This site asks a binder to handle two kinds of chemistry at once: a largely nonpolar helical surface, which has to be covered by side chains of the right shape, and a rim of charges and exposed backbone, which needs polar partners if it is to give up its water. The target is the minor capsid protein of Thomasclavelia ramosa, possibly a single domain of it, and the binder is a 113-residue nanobody.

Target sequence: MDIEIINILTALIKAQYQGNLVFGTNIPDNSLALLWRSNPQEIYMCKDSYNHMNVRLNGKNKDQEEICSTLNQLHYFLSKLKSDQIELGEHTQIIDIQTSSSPELIGVEENGQWIYGSSLLIKYYIK

Starting nanobody: EVQLVESGGGVVQPGGSLRLSCVASRIISSSHMIAWYRQTPGNQRDWLATIISGDTKIYADSVKGRFTVSRDNAKNTVYLQMNSLRPEDTALYYCRDFDYNYWGQGTLVTVSS

Co-folded model of the target and the binder:
């Protein structure tokens, strides 16, 4: 797991969102969830690598307008991030954050929780 | 139960520099995410910069290249170095620990010609 990338995403989300953020597929009521999967690497002779990470940002809320607005604002914020806004302390560099799937309604649970989700593709380099 | 106290605000001319300090009441782990925000009257707090584990630093587009966040673990202090200050940087500046839902009282920065 590339914890540096997840820590950066967590910090970016927490900068804008004050509610509950969890990791994985099990989303509590009135919460956001972050899920990711790293793709195969391209490794060069110097052992540097190009990497891709697929990220899903999902959320639930009883208030449809609130979760729709929150997911749209967060997705826009993350997808517009420029690489020079992140100053590395270690060997990982984010190259680009792209929209894979724009925020959209996934469904409504029987308990009245509205579910929205979006996905991002993160390209990063490990030195 | 970490309490954070901001200091270092003051009056500076455009183009000037200030260094703000965010002092924790007890030793905090380097894994804590500490962020700087600012607020002008009648507006929401704007996120400026965050420092996280491994000393990775993340900046809002509006301040990248002018502001630098840093940490001195021996002093339980996070700094915000502000260079090339502009009148629009006039605001009340806050630090926040994401692991604790606390806001400090803020430190006022005034940039005036």
């Amino acid at each position: 797991m590339d914890i540096e990338i997840i820590n950066i995403l967590t910090a970016l989300i927490k900068a804008q969102y004050q509610g509950n953020l969890v990791f994985g597929t099990n989303i509590p009521d009135n919460s956001l969830a972050l899920l990711w999967r790293s793709n195969p690497q391209e490794i060069y002779m110097c052992k540097d690598s190009y990497n891709h990470m697929n990220v899903r940002l999902n959320g639930k809320n009883k208030d449809q307008e609130e979760i729709c607005s929150t997911l749209n604002q967060l997705h826009y914020f993350l997808s517009k991030l420029k690489s020079d806004q992140i100053e590395l302390g270690e060997h990982t560099q984010i190259i680009d954050i792209q929209t894979s799937s724009s925020p959209e309604l996934i469904g409504v649970e029987e308990n009245g929780q509205w579910i929205y989700g979006s996905s991002l593709l993160i390209k990063y380099y490990i030195k | 139960e970490v309490q954070l106290v901001e200091s270092g605000g003051g009056v500076v001319q455009p183009g000037g520099s200030l260094r703000l300090s965010c002092v924790a009441s007890r030793i905090i782990s380097s894994s804590h995410m500490i962020a700087w925000y600012r607020q002008t009257p009648g507006n929401q707090r704007d996120w400026l910069a965050t420092i996280i584990s491994g000393d990775t630093k993340i900046y809002a587009d509006s301040v990248k290249g002018r502001f630098t966040v840093s940490r001195d673990n021996a002093k339980n202090t996070v700094y915000l170095q502000m260079n090339s200050l502009r009148p629009e940087d006039t605001a009340l500046y806050y630090c926040r620990d994401f692991d604790y839902n606390y806001w400090g009282q803020g430190t006022l920065v005034t940039v005036s010609s």

Residues are numbered sequentially along each chain, not by an antibody scheme. Every structure and outcome here is computed, and none comes from an assay. Each round is compared with the parent sequence, the best design up to that point, and mutations are always in the binder.

If we introduce Ser29 to Gly, what we see is essentially steady predicted binding. Neither residue makes lasting contact with the target from this CDR1 position. Binder Thr56 picks up target Leu88, with no evident benefit, and the parent sequence stays.

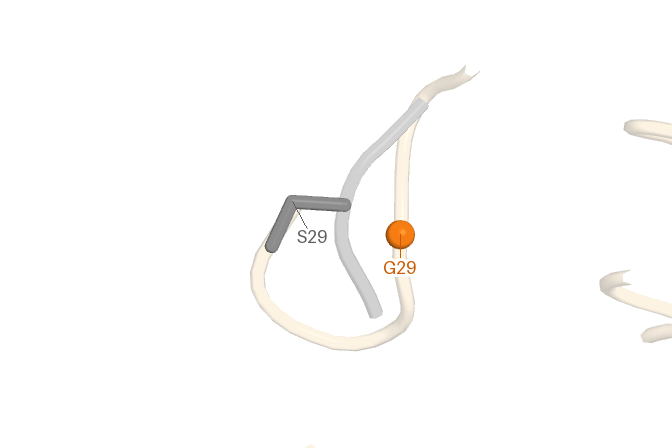
Ser29 to Gly, with no target residue near enough to draw; close-ups show the old side chain in gray, the new one in orange and target residues in blue. Here and below, any dashes link polar atoms that lie close in one sampled model; some don't hold up in repeat predictions, and the text doesn't count them.

Binding is evaluated for Lys57 to Leu, which hurts it badly in the model. In CDR2, Lys57 pairs its backbone with that of target Glu87 and lies against that residue. The variant has no reliable docked position. A positive, flexible side chain plausibly suits this acidic neighbor better than a branched hydrocarbon.

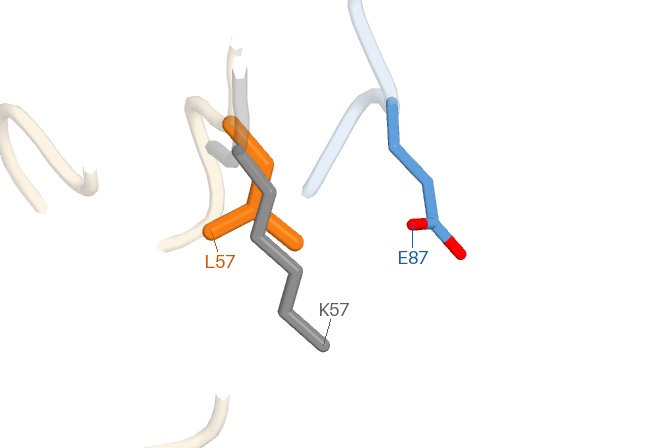
Lys57 to Leu beside target Glu87, overlaid on the parent's pose.

Predicted effect on affinity of Met33 to Thr, Asp55 to Phe and Lys57 to His together: strongly detrimental. In the parent, Met33 covers target Asn7, Thr10 and Ala11, Asp55 grazes Glu87 and Gly89, and Lys57 lies along Glu87. The variant cannot be placed with confidence, and the blame cannot be divided among the mutations.

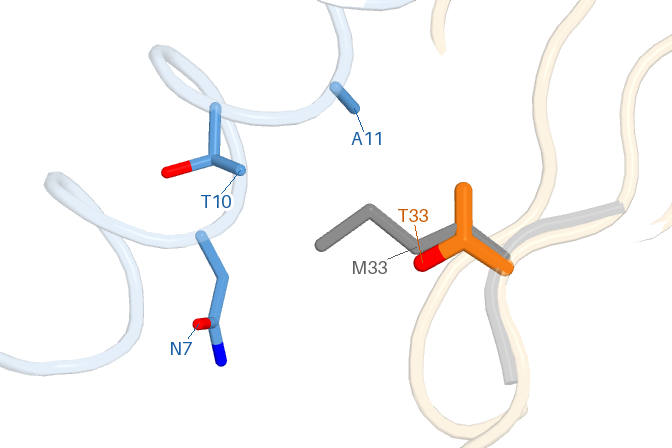
Met33 to Thr with target Asn7, Thr10 and Ala11, overlaid on the parent's pose.

For Thr50 to His, Tyr59 to Phe and Arg96 to Asn, the model expects binding to fall sharply. Thr50 only brushes target Ala11, Tyr59 hydrogen-bonds to Gln85 through its backbone, and Arg96 bonds to the backbone of Lys14 while resting on Gln18. No dependable complex emerges. Crowding at 50 and lost reach at 96 are both possible causes.

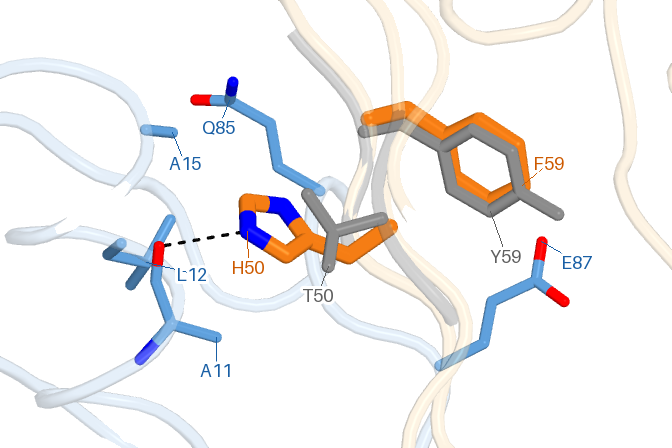
Tyr59 to Phe and Thr50 to His with target Ala11, Leu12, Ala15, Gln85 and Glu87.

If we introduce Arg96 to Phe, we see looser predicted binding. The ring cannot donate arginine's hydrogen bond to the backbone of target Lys14, and it finds no lasting contact of its own. Nearby in CDR3, Phe98 slips off target Ala11 and Ala15, although Thr56 gains Leu88. Arginine seems to help hold CDR3 against the helix.

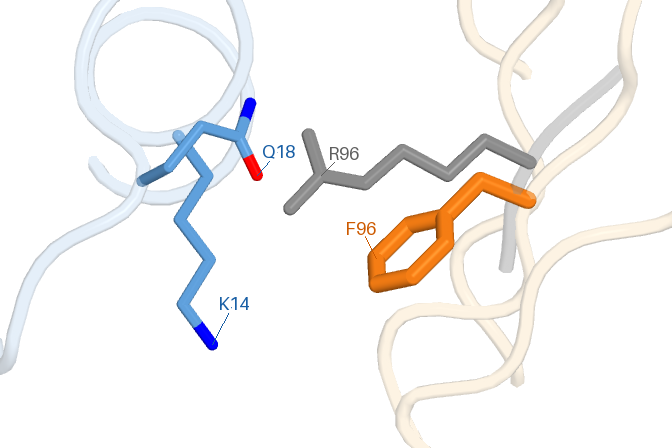
Arg96 to Phe near target Lys14 and Gln18.

Binding is evaluated for Ile52 to Thr, Ile58 to Tyr and Asp99 to Trp, which together weaken it greatly in the prediction. Ile52 sits on target Asn7 and Ile8, Ile58 nestles among Ile8, Leu12 and Ile86, and Asp99 skims Lys14. The variant's placement is uncertain. Added polarity and bulk could spoil the nonpolar fit, but no mutation is isolated.

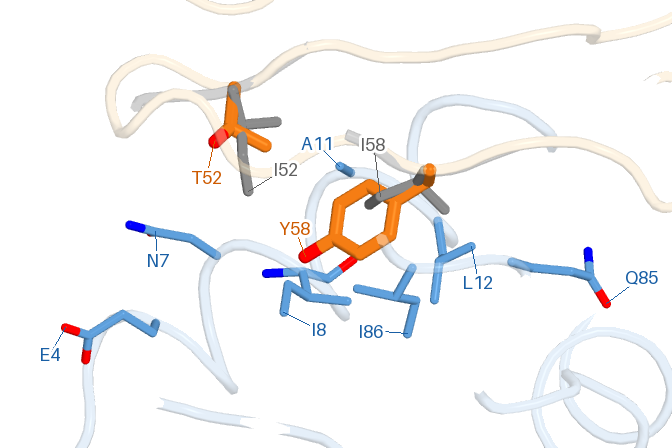
Ile58 to Tyr and Ile52 to Thr with target Asn7, Ile8, Leu12 and Ile86, overlaid on the parent's pose.

Expected effect on affinity of Phe98 to Trp: strongly detrimental. Phenylalanine lies over target Ala11, Lys14 and Ala15, whereas tryptophan leaves the alanines for Lys14 and Gln18. Binder Arg96 loses its bond to Lys14 and Met33 loses Asn7, while Thr56 gains Leu88. The larger ring appears not to fit this stretch of helix.

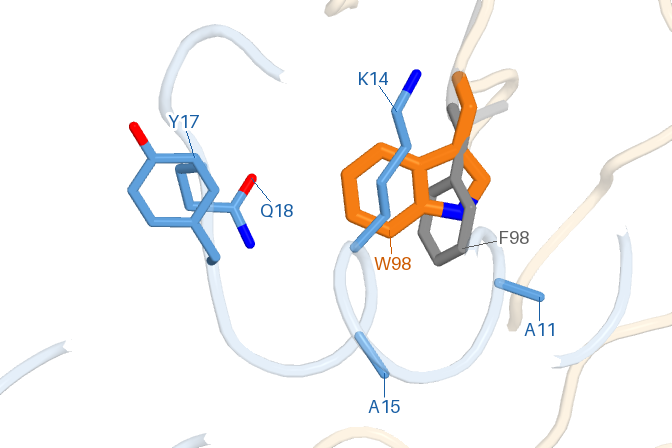
Phe98 to Trp with target Ala11, Lys14, Ala15 and Gln18.

For Thr50 to Val, Lys57 to Tyr and Phe98 to Trp, the model expects binding to fall steeply. It finds no convincing arrangement to replace the parent's contacts with target Ala11, Lys14, Ala15 and Glu87. Trp98 is already costly alone, so the result says little about the other mutations.

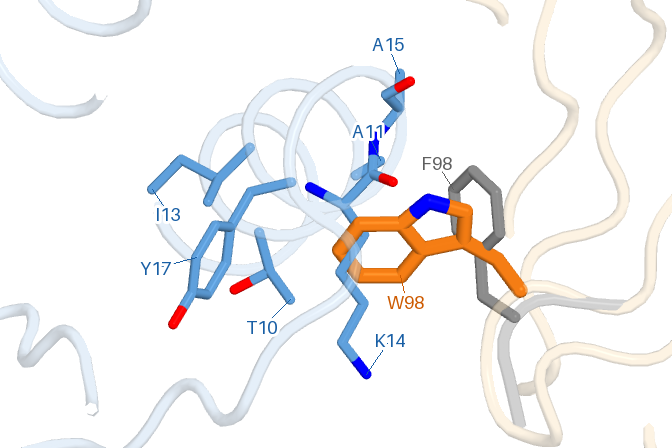
Phe98 to Trp with target Ala11, Lys14 and Ala15, overlaid on the parent's pose.

If we introduce Gly54 to Ser, we see tighter predicted binding. Neither residue holds a contact with the target, so the interface does not explain the gain. Serine might restrict the CDR2 turn, as it has less backbone freedom than glycine. Ser54 joins the parent sequence.

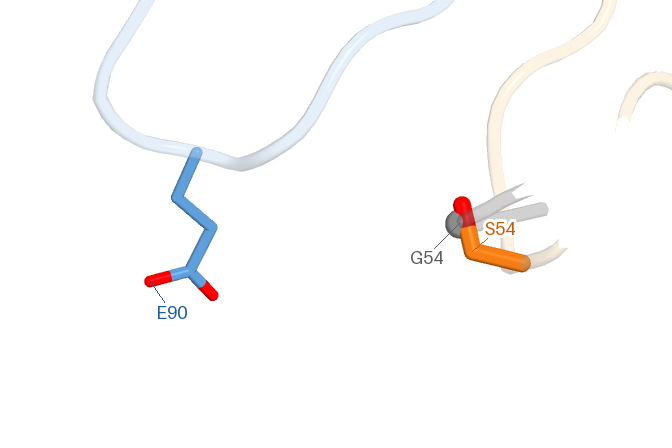
Gly54 to Ser near target Glu90.

Binding is evaluated for Lys57 to Tyr alone, which hurts it severely in the model. The parent's pairing with target Glu87 gives way to a complex that cannot be trusted. As with leucine, the result suggests that an uncharged side chain serves poorly beside this glutamate.

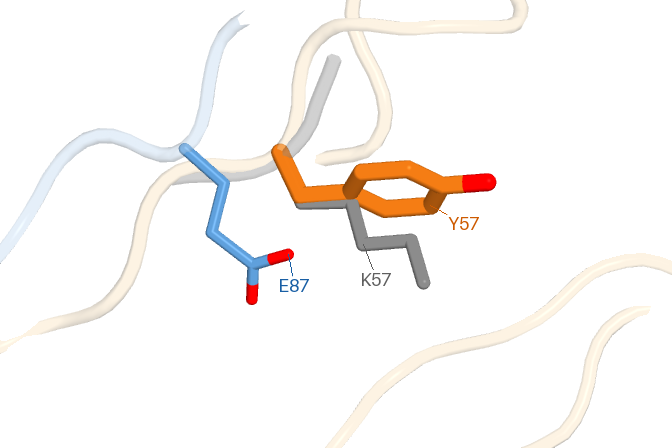
Lys57 to Tyr beside target Glu87, overlaid on the parent's pose.

Predicted effect on affinity of Ile28 to Lys: beneficial. This CDR1 position has no persistent target contact before or after, so the reason is unclear. A lysine could complement the target's overall negative charge from a distance. Lys28 is carried forward.

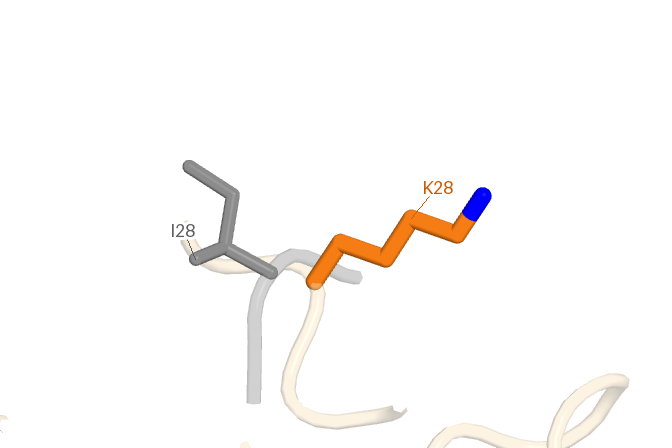
Ile28 to Lys, with no target residue near enough to draw.

For Asp55 to Ser, Ile58 to Leu and Phe98 to Pro, the model expects binding to rise. Where Asp55 only grazed the target loop, Ser55 forms a backbone hydrogen bond with Gly89, and a negative charge near Glu87 is gone. Leu58 keeps target Leu12 and Ile86 while trading Ile8 for Ala11. Pro98 still touches Lys14, but gives up the backbone bond to it and both alanine contacts. Binder Asp99 now forms a salt bridge with Lys14, while Met33 and Ile52 release Asn7. No one mutation can be credited, and all three enter the parent sequence.

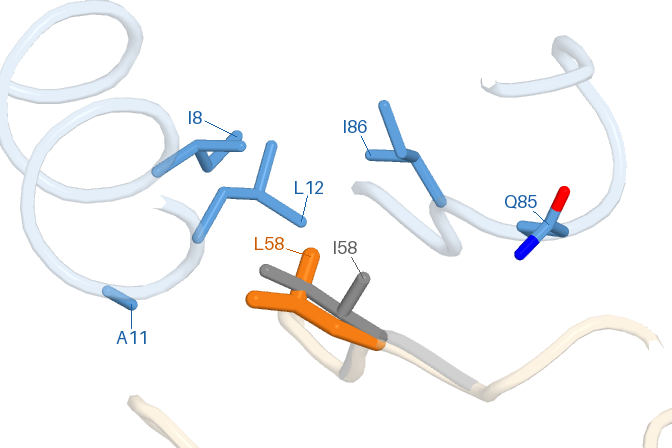
Ile58 to Leu among target Ile8, Ala11, Leu12 and Ile86.

If we introduce Tyr59 to Gly, we see looser predicted binding. The backbone hydrogen bonds to target Gln85 survive, so the contacts do not account for the drop. Glycine may leave this strand too flexible, or the ring may support the nanobody's own fold. Tyr59 stays.

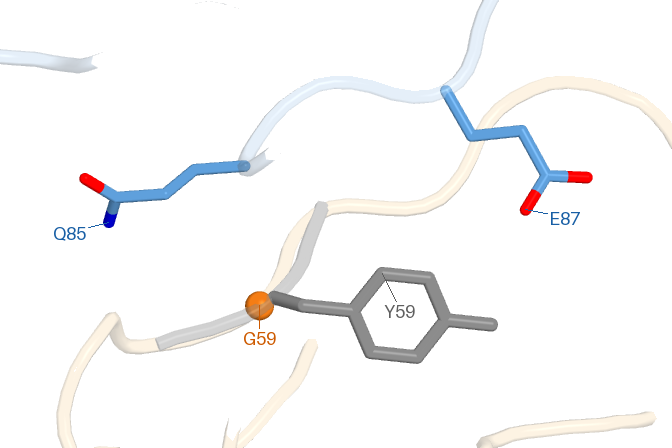
Tyr59 to Gly near target Gln85 and Glu87.

Binding is evaluated for Leu58 to Phe, which hurts it greatly in the prediction. The ring keeps leucine's contacts with target Ala11, Leu12 and Ile86 and adds Ile8. Touching more is not the same as fitting better: a rigid aromatic is probably too bulky for a hollow that accepts leucine or isoleucine.

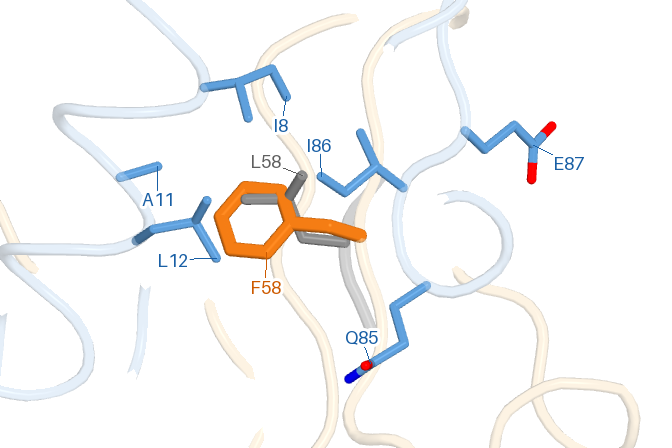
Leu58 to Phe among target Ile8, Ala11, Leu12 and Ile86.

Expected effect on affinity of Arg96 to Phe, now beside Pro98: detrimental. This time the ring settles on target Gln18, but the hydrogen bond to the Lys14 backbone is again lost. That polar link seems worth more than aromatic contact here.

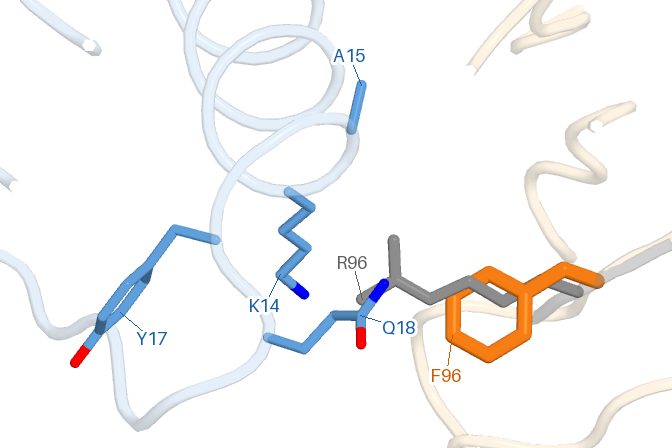
Arg96 to Phe with target Lys14, Ala15, Tyr17 and Gln18.

For Asp99 to Pro, the model expects binding to fall. The salt bridge with target Lys14 dwindles to a glancing touch, and binder Pro98 also loses hold of that lysine. The missing charge pair is the likely cause, though consecutive prolines may also reshape CDR3.

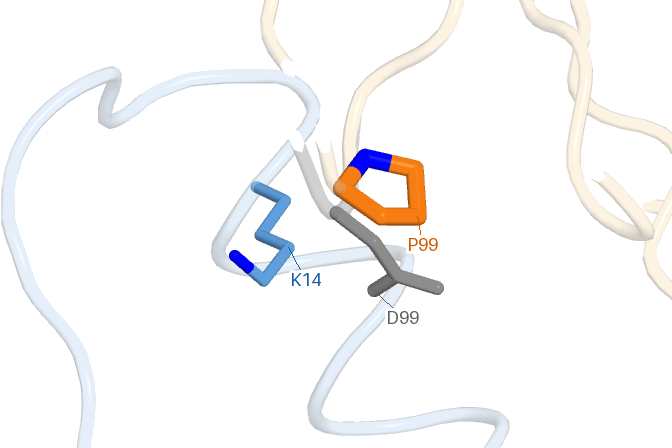
Asp99 to Pro beside target Lys14.

If we introduce Ser55 to Arg, Lys57 to Tyr and Asn101 to Leu, we see much looser predicted binding. Arg55 skims the target loop without the bond to Gly89. Tyr57 keeps the backbone pairing with Glu87 but cannot make the salt bridge that Lys57 forms in this parent. Position 101 hardly reaches Gln18 either way. Binder Arg96 loses its bond to Lys14, while Trp47 gains Leu12 and Tyr59 gains Glu87. The result fits the earlier cost of Tyr57, though the other mutations may contribute.

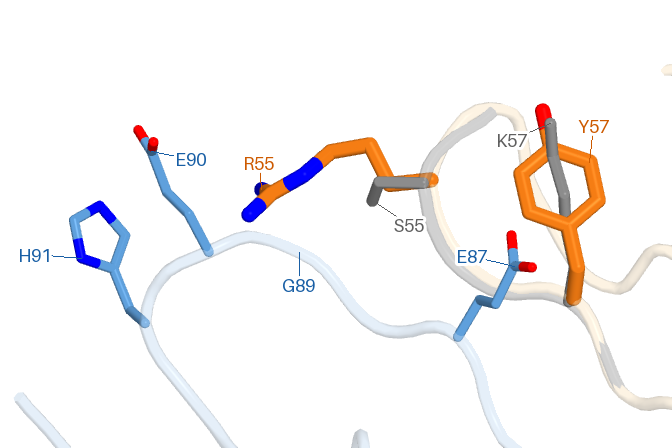
Lys57 to Tyr and Ser55 to Arg with target Glu87, Gly89, Glu90 and His91.

Binding is evaluated for Leu58 to Arg, which hurts it heavily in the model. The nanobody docks differently, with Arg58 leaving target Ala11, Leu12 and Ile86 for a salt bridge to target Asp48 and contact with Tyr125. Burying a charge in the original nonpolar hollow is presumably too costly.

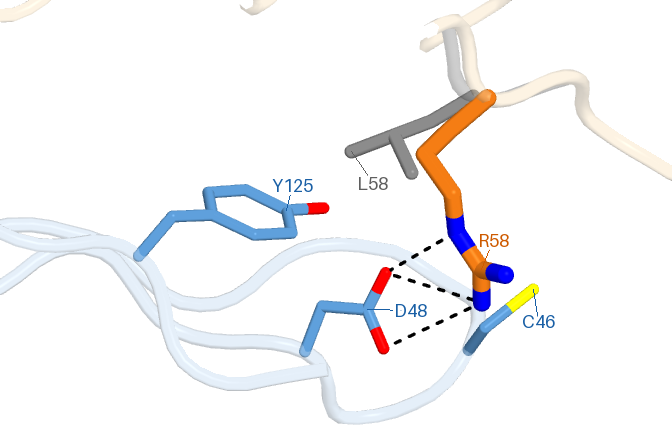
Leu58 to Arg with target Cys46, Asp48 and Tyr125, the parent overlaid on the variant's pose.

Effect on affinity of Ile52 to Met: little or none expected. Methionine keeps target Ile8 and Ala11 and extends to Asn7. Binder Ser54 gains a hydrogen bond to Glu4 and Trp47 gains Leu12, but Ser55 loses Gly89 and Pro98 loses Lys14. These shifts appear to cancel, and Ile52 stays.

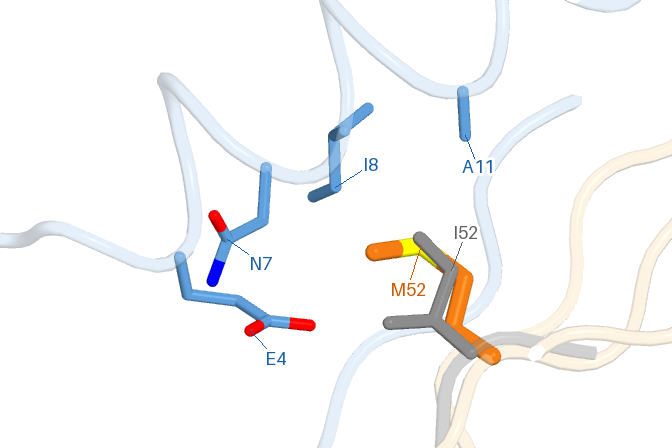
Ile52 to Met with target Glu4, Asn7, Ile8 and Ala11.

The best design overall carries Ile28 to Lys, Gly54 to Ser, Asp55 to Ser, Ile58 to Leu and Phe98 to Pro. It is predicted to bind far better than the starting nanobody, with a confidently modelled interface.

Final nanobody: EVQLVESGGGVVQPGGSLRLSCVASRIKSSSHMIAWYRQTPGNQRDWLATIISSSTKLYADSVKGRFTVSRDNAKNTVYLQMNSLRPEDTALYYCRDPDYNYWGQGTLVTVSS

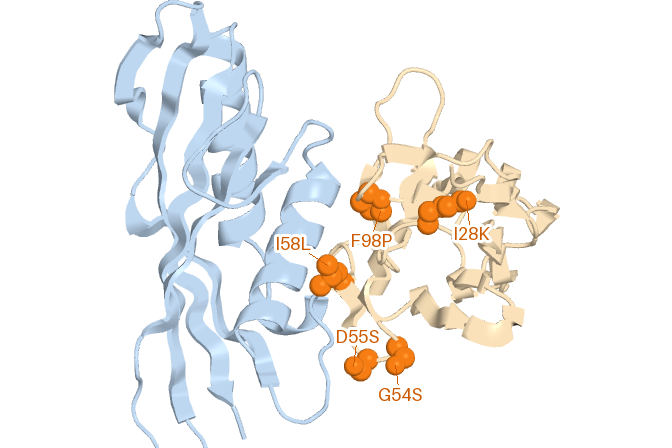
The whole final complex, with the target in pale blue, the binder in pale orange and side chains that differ from the start as orange spheres.

On the target's nonpolar face, the predictions favor moderate aliphatic side chains: leucine or isoleucine at binder position 58 against Leu12 and Ile86, and isoleucine or methionine at 52 over Ile8 and Ala11. Binder Met33, Trp47 and Thr56 extend this cover to Ala11, Ala15, Phe77 and Leu88, and Tyr37 bonds to the backbone of Ala15, though none of these is tested alone.

Along the rim, they favor backbone pairing of binder Ser55, Lys57 and Tyr59 with target Gly89, Glu87 and Gln85, supported by matched charges: binder Lys57 with Glu87, Asp99 with Lys14, and the untested Asp61 with Lys82. Binder Arg96 supplies a donor for the Lys14 backbone. Lys28 and Ser54 are favored without direct contact, and Pro98 only as part of a combination. The predictions disfavor an aromatic or arginine at 58, uncharged replacements at 57, phenylalanine at 96, tryptophan at 98, glycine at 59 and proline at 99.